Reshaping a minibinder against a bacterial DUF1643 protein

A phenylalanine sits on a helix of this bacterial DUF1643 domain-containing protein, in a site where greasy side chains meet strands, loops and a scattering of charges. A 70-residue minibinder was placed against that site and changed by a script, one mutation at a time, with each step compared to the best design so far, the baseline. No experiments stand behind what follows: the structures and the binding outcomes are all computed predictions.

The target sequence: MQKNAIFSKDRKYRYILSRIWDETKPMIMIIGLNPSIADEREDDPTIRRCISFSKSWGYGGVYMLNLFAFRATQPSNMFEAMNPIGSENDNFIEIYSKKVDKIVCAWGNHGVYKNRSHYIRENFNNLFYLKMNQSGEPSHPLYLKSDLVLQKWK

The starting binder: MSSLSKKQKEILEDLLRLGLRRVRPEDRPEYEEFKKKLLKEIEETKDGSPEEFQKLTQEVVDFQEEIFNR

The two are predicted to dock like this:
């Protein structure tokens, strides 16, 4: 499996995490809230879950991007950051959106922060989700049932 | 060993192109020189490995961060 990640110079921001296991198959994008501890070498529970889902749907790799590039294990730390989006984040989303079969939205209720959910819905098509929260925001993939299928959002 | 794939080249080229939207006018000559140097490296490299692609991508991001935070 190819494991890559691109960071800001100070590594406070992660703009993309890539996991590729079969280059002959299409790629999928999953957009979460913000990155945690996974990097170019180590997986975390979220990326392991996303790999499992992506394999079950027939994809050969996943690009993990986020509404906010600021690395934090707690969302409260991200809300305290002066610039949680990160200077390169929207460019990475735009570029990689053209290289994938589908975009899966999985950022949870906090996705409304700084209008990020709206930004994605306004600027991108071919959006999917696994489960929708009561808020109308797509659920985070951790702890979801393993047999969920993609549902079209937009 | 083969050159960078079409997809890898397009990602790098797009990163360079989209970054121009954020460059102050006084920094444009330096950005264009970096872009010219990097596009030449992309074309000439015989190492299309995932590691080389990651290295080149990180070089672009590092340069952009430097020039945007002046």
């Amino acid at each position: 499996m190819q494991k890559n990640a691109i960071f800001s110079k100070d590594r406070k921001y992660r703009y993309i995490l890539s996991r590729i296991w079969d280059e002959t198959k299409p790629m999928i994008m999953i957009i979460g809230l913000n990155p945690s501890i996974a990097d170019e070498r180590e997986d975390d529970p979220t990326i392991r879950r996303c790999i499992s889902f992506s394999k079950s749907w027939g994809y050969g790799g996943v690009y993990m991007l986020n509404l906010f590039a600021f690395r934090a294990t707690q969302p409260s730390n991200m809300f305290e950051a002066m610039n949680p989006i990160g200077s390169e984040n929207d460019n990475f989303i735009e570029i990689y959106s053209k290289k994938v079969d589908k975009i899966v939205c999985a950022w949870g209720n906090h996705g409304v922060y700084k209008n990020r959910s709206h930004y994605i819905r306004e600027n991108f098509n071919n959006l999917f989700y696994l489960k929708m929260n009561q808020s109308g925001e797509p659920s985070h993939p951790l702890y979801l049932k393993s047999d969920l299928v993609l549902q079209k959002w937009k | 060993m083969s050159s960078l794939s079409k997809k890898q080249k397009e990602i790098l080229e797009d990163l360079l192109r989209l970054g121009l939207r954020r460059v102050r006018p006084e920094d444009r000559p330096e950005y264009e020189e970096f872009k010219k140097k990097l596009l030449k490296e992309i074309e000439e490299t015989k190492d299309g490995s995932p590691e080389e692609f990651q290295k080149l991508t990180q070089e672009v991001v590092d340069f952009q961060e430097e020039i945007f935070n002046r």

In the starting model, the binder's first helix lay along the target helix carrying Phe92, Ile95 and Lys99. Its third helix reached Phe92 too, and ran across the target's stretch from Gln2 to Lys9.

Modeling suggested that, upon p.Ile11Met, the binder lost affinity for the target. Ile11, on the first helix, had nestled against the target's Ile95, Tyr96 and Lys99. Methionine kept Tyr96 and Lys99 but let go of Ile95, suggesting that a slim, flexible chain filled this spot less well than a compact, branched one.

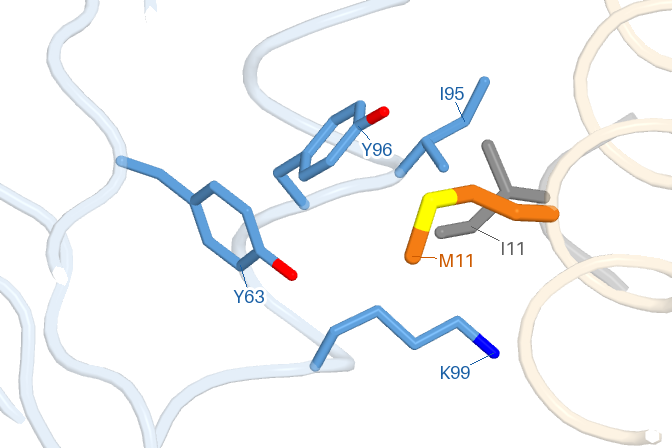
The p.Ile11Met mutation, with the old side chain in gray, the new one in orange, and target residues Tyr63, Ile95, Tyr96 and Lys99 in blue. Here and below, any dashes link polar atoms that lie close in one sampled model; the text counts only contacts that most of the models share.

Predicted binding for the p.Glu65Arg variant was far weaker than for the baseline. Glu65, on the third helix, had rested against the target's Ser8 and hydrogen-bonded to the backbone of Lys9. With arginine, the binder could not be placed reliably, perhaps because a long, positive side chain suits neither that hydrogen bond nor the neighboring lysine.

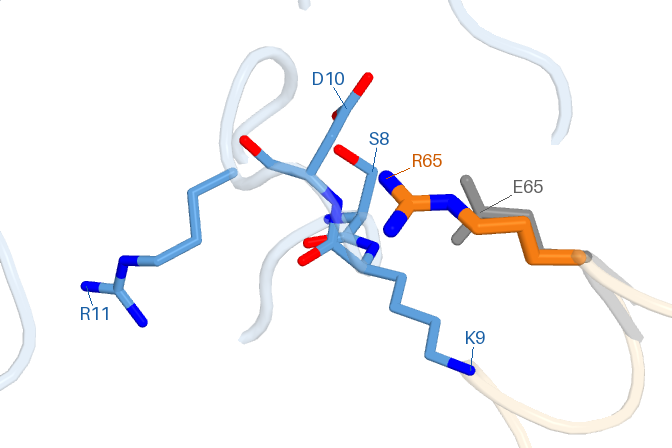
The p.Glu65Arg variant laid onto the earlier design's pose, near target Ser8, Lys9, Asp10 and Arg11.

Once p.Asp62Ala was made, the computed interaction was about as strong as in the baseline. Aspartate and alanine alike only grazed the target's Lys9, so this third-helix charge seemed to contribute little. The binder's Val61 slipped off Ile6 and its Phe68 off Glu88, at no apparent cost. The mutation was not kept.

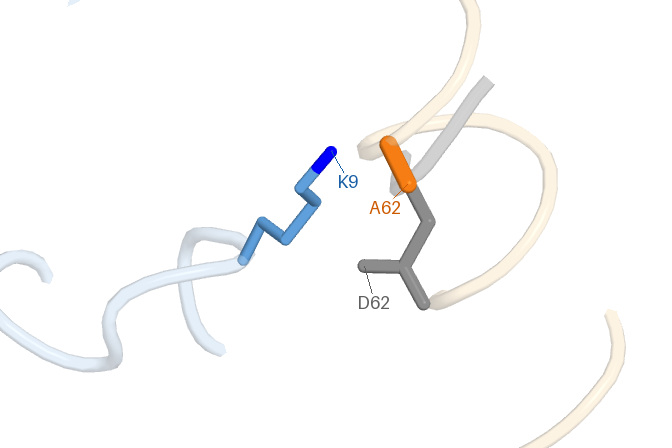
The p.Asp62Ala mutation beside target Lys9.

The next step evaluated p.Lys7Ala, and this binder was predicted to bind more weakly than the baseline. Lys7, on the first helix, had lain against the target's Lys99, which alanine could hardly reach. Lysine's long hydrocarbon stem probably offered useful packing despite the matching charges, although the binder's Arg21 also lost its salt bridge to Glu94.

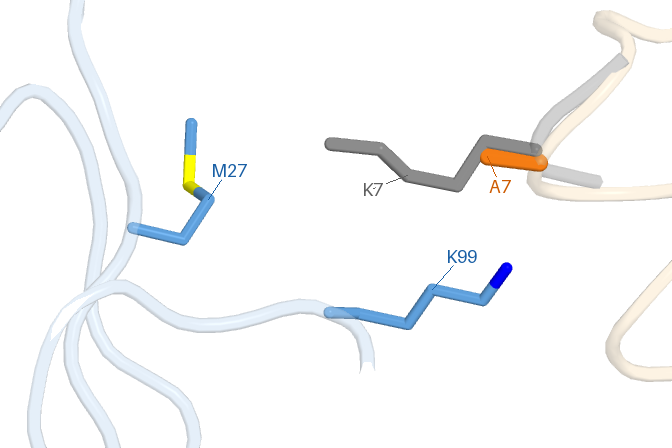
The p.Lys7Ala mutation with target Met27 and Lys99.

With p.Pro50Glu in the binder, predicted binding went up. Proline, on the third helix, had touched the target's Gln2. Glutamate kept that contact and added a hydrogen bond to Asn4, something a proline side chain cannot do, which may explain the gain. Elsewhere, the binder's Asp62 settled against Lys9 and its Arg22 lost a salt bridge to Glu88. This variant became the baseline.

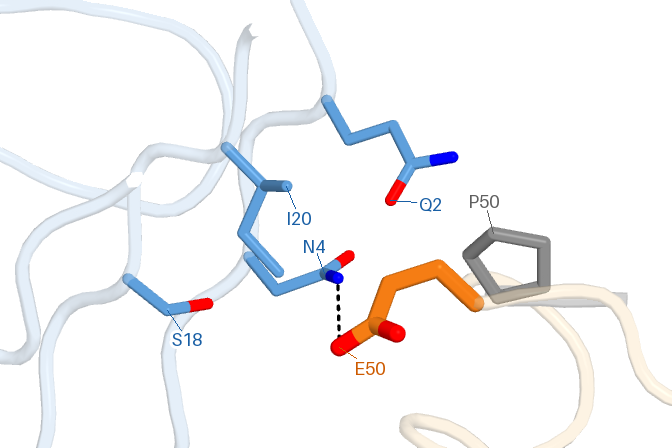
The p.Pro50Glu mutation with target Gln2, Asn4, Ser18 and Ile20.

Modeling suggested that p.Gln54Ser left the binder's affinity roughly unchanged. Gln54, a turn along from Glu50, had leaned on the target's Asn4 and hydrogen-bonded to the backbone of Ala5. Serine gave up Ala5 but formed its own hydrogen bond to Asn4, while Glu50 lost that bond and touched the target's Ile20. It looked like an even trade, and glutamine stayed.

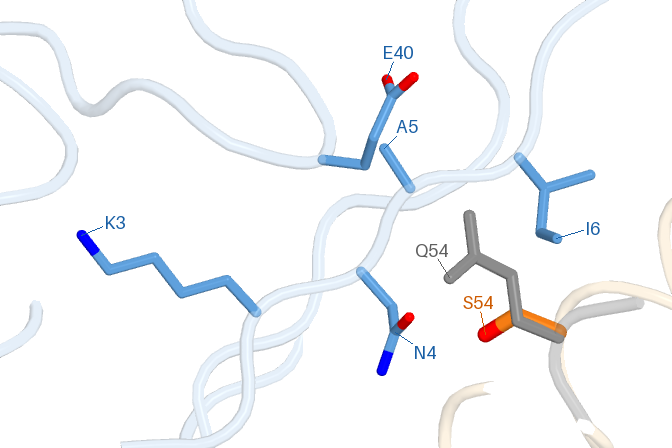
The p.Gln54Ser mutation with target Lys3, Asn4, Ala5, Ile6 and Glu40.

Binding strength for the p.Val61Ile variant seemed lower than for the baseline in the prediction. Val61, on the third helix, had fitted among the target's Ile6, Tyr15 and Phe92. Isoleucine held on to Phe92 but exchanged Ile6 and Tyr15 for Glu88. One extra carbon was apparently enough to shift the side chain out of a snug hydrophobic seat.

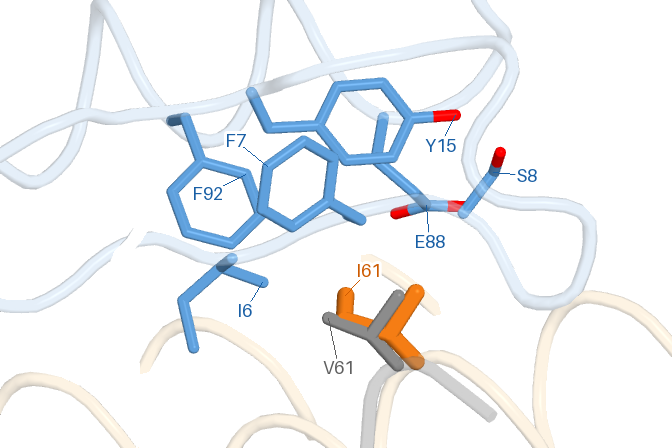
The p.Val61Ile mutation with target Ile6, Phe7, Ser8, Tyr15, Glu88 and Phe92.

Once p.Leu18Gln was made, the modeled interaction was undermined. In the baseline, Leu18 on the first helix covered the target's Asn91, Glu94 and Ile95, whereas glutamine met only Ile95. Even polar residues have carbon-rich flanks, and leucine likely covered these better than an amide could.

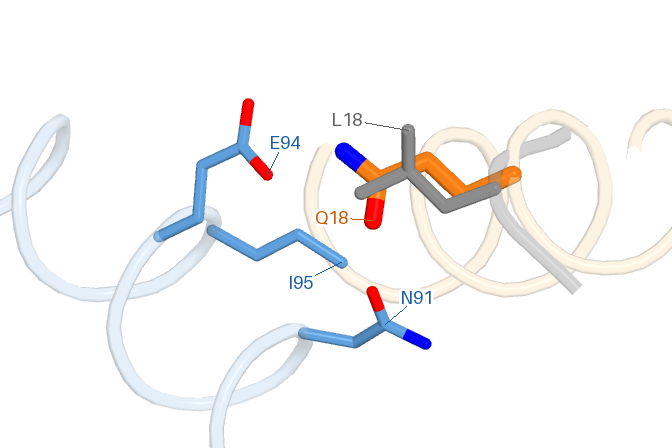
The p.Leu18Gln mutation with target Asn91, Glu94 and Ile95.

Then came p.Thr57Leu, giving a binder predicted to bind more strongly than the baseline. Before and after, this third-helix position touched the target's Ile6 and Phe92. Leucine presumably filled the space between them more fully, with no hydroxyl to bury, and it also favors helices more than threonine does. The gain came even though Glu50 lost its hydrogen bond to the target's Asn4. Leu57 joined Glu50 in the new baseline.

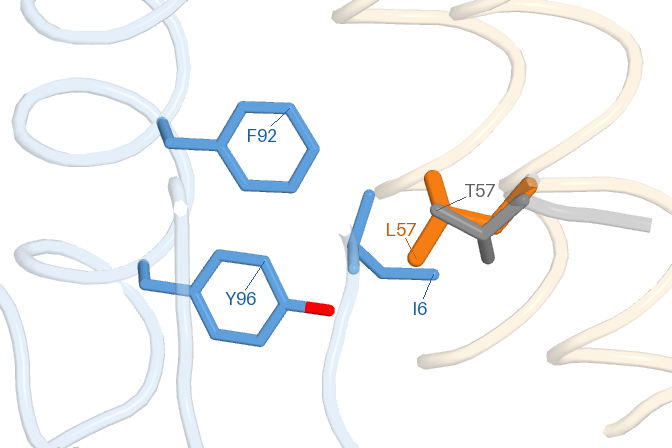
The p.Thr57Leu mutation with target Ile6, Phe92 and Tyr96.

With p.Ile11Phe, expected binding went down sharply. The ring reached the same target residues as isoleucine, Ile95, Tyr96 and Lys99, but its neighbors suffered. The binder's Lys7 lost both Lys99 and a hydrogen bond it had by then formed with Tyr63, and Glu10 lost its salt bridge to Lys99. The extra bulk may have wedged this end of the helix away. Taken with methionine, this suggested that shape mattered here as well as greasiness.

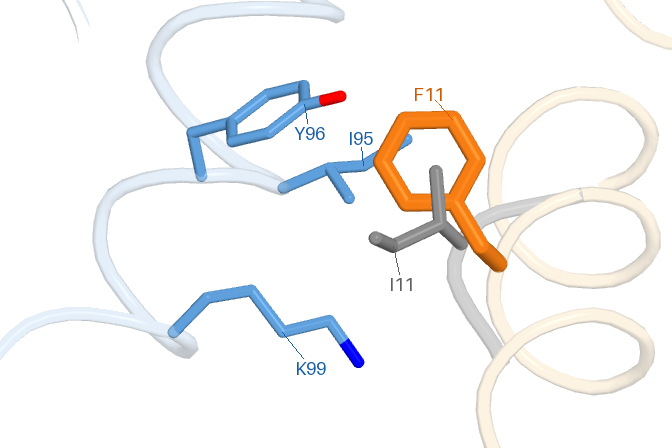
The p.Ile11Phe mutation with target Ile95, Tyr96 and Lys99.

Modeling suggested that p.Phe53Tyr cost the binder affinity. Phe53, on the third helix, had only brushed the target's Tyr96, and tyrosine made a hydrogen bond to it. However, the binder's Leu57 came away from Phe92, so the new bond may have been bought with more valuable hydrophobic packing.

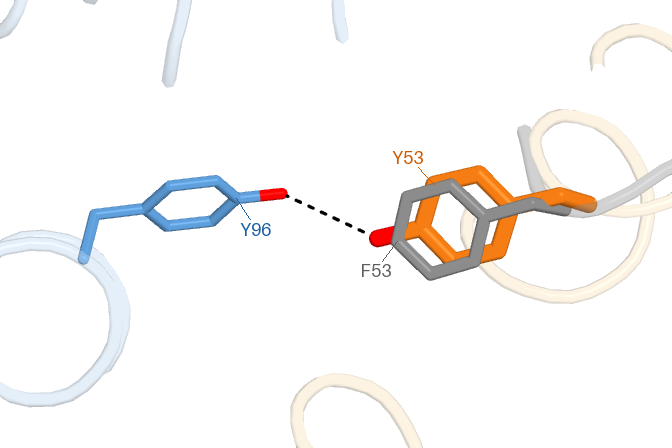
The p.Phe53Tyr mutation beside target Tyr96.

Computed binding for the p.Leu57Val variant was far below the baseline. Valine still touched the target's Ile6 and Phe92, so the contacts alone did not explain the drop. Like the original threonine, it is short and branches close to the backbone, and it plausibly left space that leucine had filled.

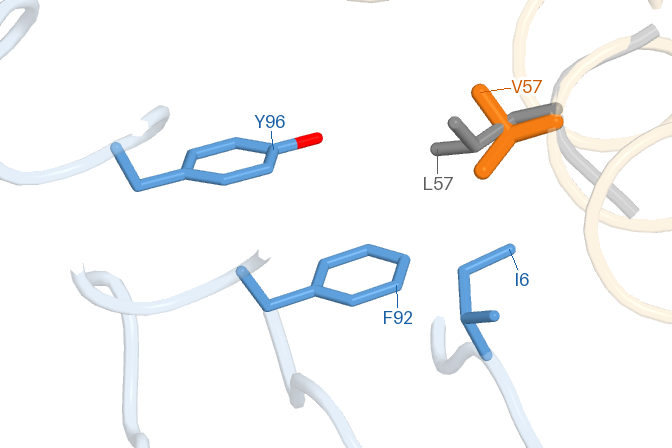
The p.Leu57Val mutation with target Ile6, Phe92 and Tyr96.

Once p.Gln54Asp was made, the predicted interaction was severely weakened. Glutamine had been resting against the target's Asn4, and the aspartate variant had no dependable binding position. Since serine had been tolerated on an earlier baseline, shortness alone was an unlikely cause. A negative charge held close to the target's strand was the more plausible one.

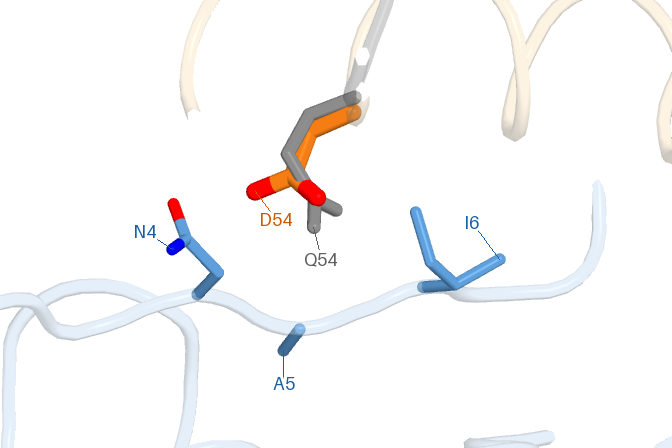
The p.Gln54Asp mutation with target Asn4, Ala5 and Ile6.

The following step evaluated p.Val61Lys, and this binder was expected to bind far more weakly than the baseline. Valine's fit among the target's Ile6, Tyr15 and Phe92 gave way to a complex too uncertain to interpret. A seat that disfavored even isoleucine probably had little room for a long side chain, let alone a charged one.

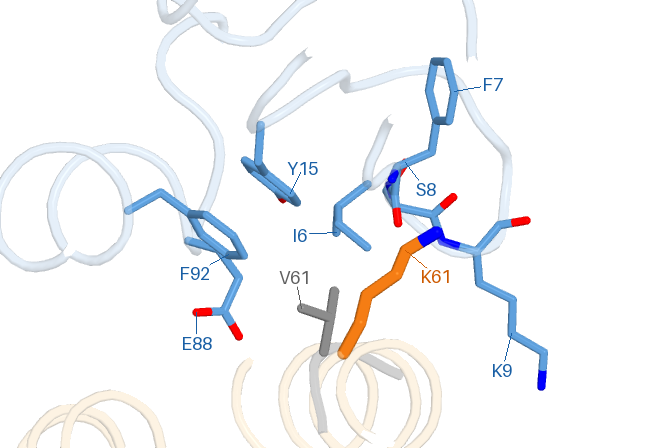
The p.Val61Lys variant laid onto the earlier design's pose, with target Ile6, Phe7, Ser8, Lys9, Tyr15, Glu88 and Phe92.

With p.Leu18Glu, predicted binding fell steeply. Leucine had spanned the target's Asn91, Glu94 and Ile95, while the glutamate variant found no convincing arrangement on the target. As with glutamine, a polar group replaced a hydrophobic one, and repulsion from Glu94 may have deepened the loss.

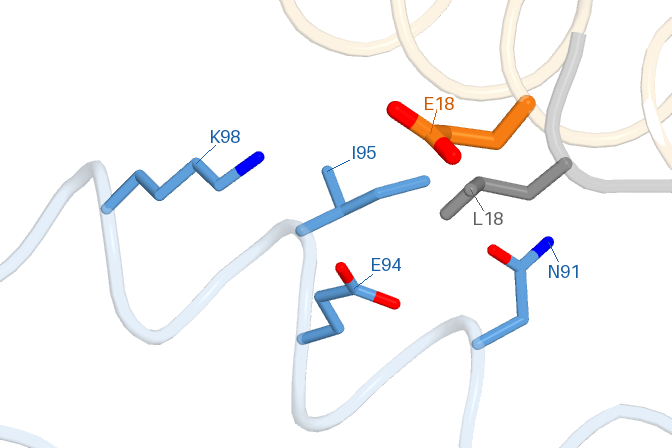
The p.Leu18Glu mutation with target Asn91, Glu94, Ile95 and Lys98.

Modeling suggested that, upon p.Leu57Phe, the binder lost much of its affinity. Leucine had sat against the target's Ile6 and Phe92, but with phenylalanine the docking could not be trusted. The rigid ring was probably too large for a space that threonine and valine seemed to underfill.

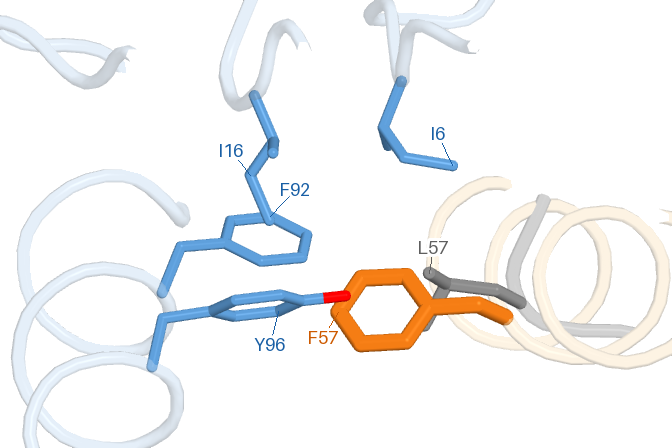
The p.Leu57Phe mutation with target Ile6, Ile16, Phe92 and Tyr96.

Predicted binding strength for the p.Asp62Glu variant was about level with the baseline. The longer side chain turned a glancing touch on the target's Lys9 into a real contact, with no evident benefit. As alanine had hinted, this position seemed to matter little, and aspartate remained.

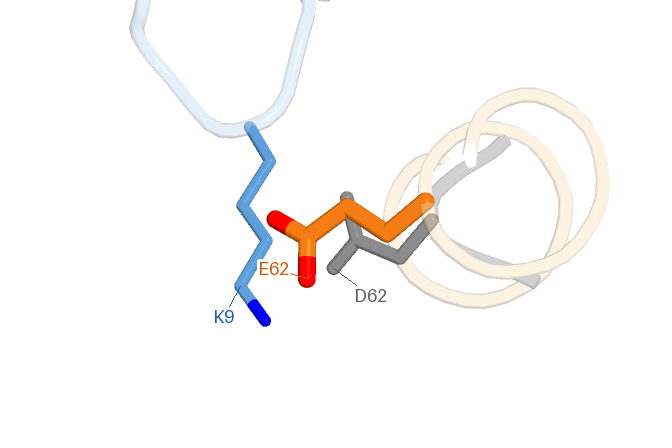
The p.Asp62Glu mutation beside target Lys9.

Once p.Arg22Lys was made, the modeled interaction was strengthened. Arg22, on the first helix, had hydrogen-bonded to the backbone of the target's Ser87 and pressed against that loop residue. Lysine kept the hydrogen bond and the positive charge but dropped the packing, so the contacts offered no clear reason for the gain. The mutation was carried forward.

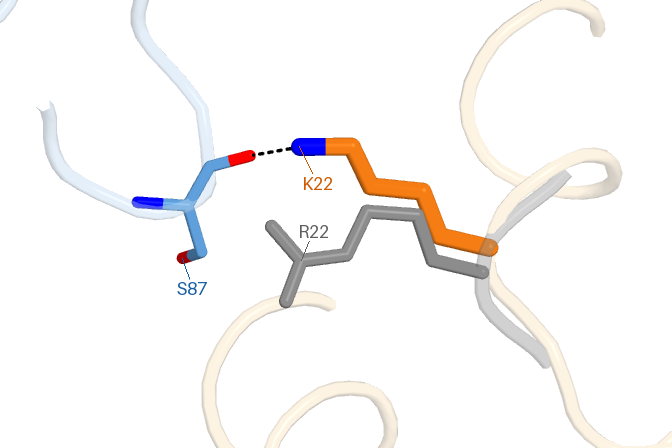
The p.Arg22Lys mutation beside target Ser87.

That made p.Arg22Lys/p.Pro50Glu/p.Thr57Leu the best design overall, with a confidently modeled interface and far better predicted binding than the start.

The final binder: MSSLSKKQKEILEDLLRLGLRKVRPEDRPEYEEFKKKLLKEIEETKDGSEEEFQKLLQEVVDFQEEIFNR

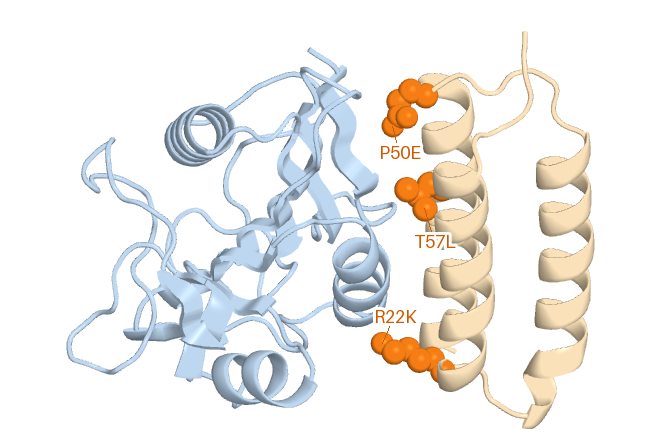
The whole final complex, with the target in pale blue, the binder in pale orange, and the side chains that differ from the start as orange spheres.

For this target, the predictions favor closely fitted aliphatic side chains at the center of the interface. On the binder's third helix, that means Leu57 against the target's Ile6 and Phe92, and Val61 among Ile6, Tyr15 and Phe92. On the first, it means Ile11 against Ile95, Tyr96 and Lys99, and Leu18 over Asn91, Glu94 and Ile95.

Around that center, they favor long polar side chains on the binder: Lys7 beside the target's Tyr63 and Lys99, Lys22 at the Ser87 backbone, Glu50 by Gln2, and Glu65 at the Lys9 backbone and Tyr15. Binder position 54 accepted neutral glutamine or serine, and position 62 was indifferent to the changes tried. The predictions argue against aromatic rings at 11 and 57, a short side chain at 7 or 57, anything larger than valine at 61, polar groups at 18, aspartate at 54, arginine at 65, and tyrosine at 53, whose extra hydrogen bond came with lost packing against Phe92.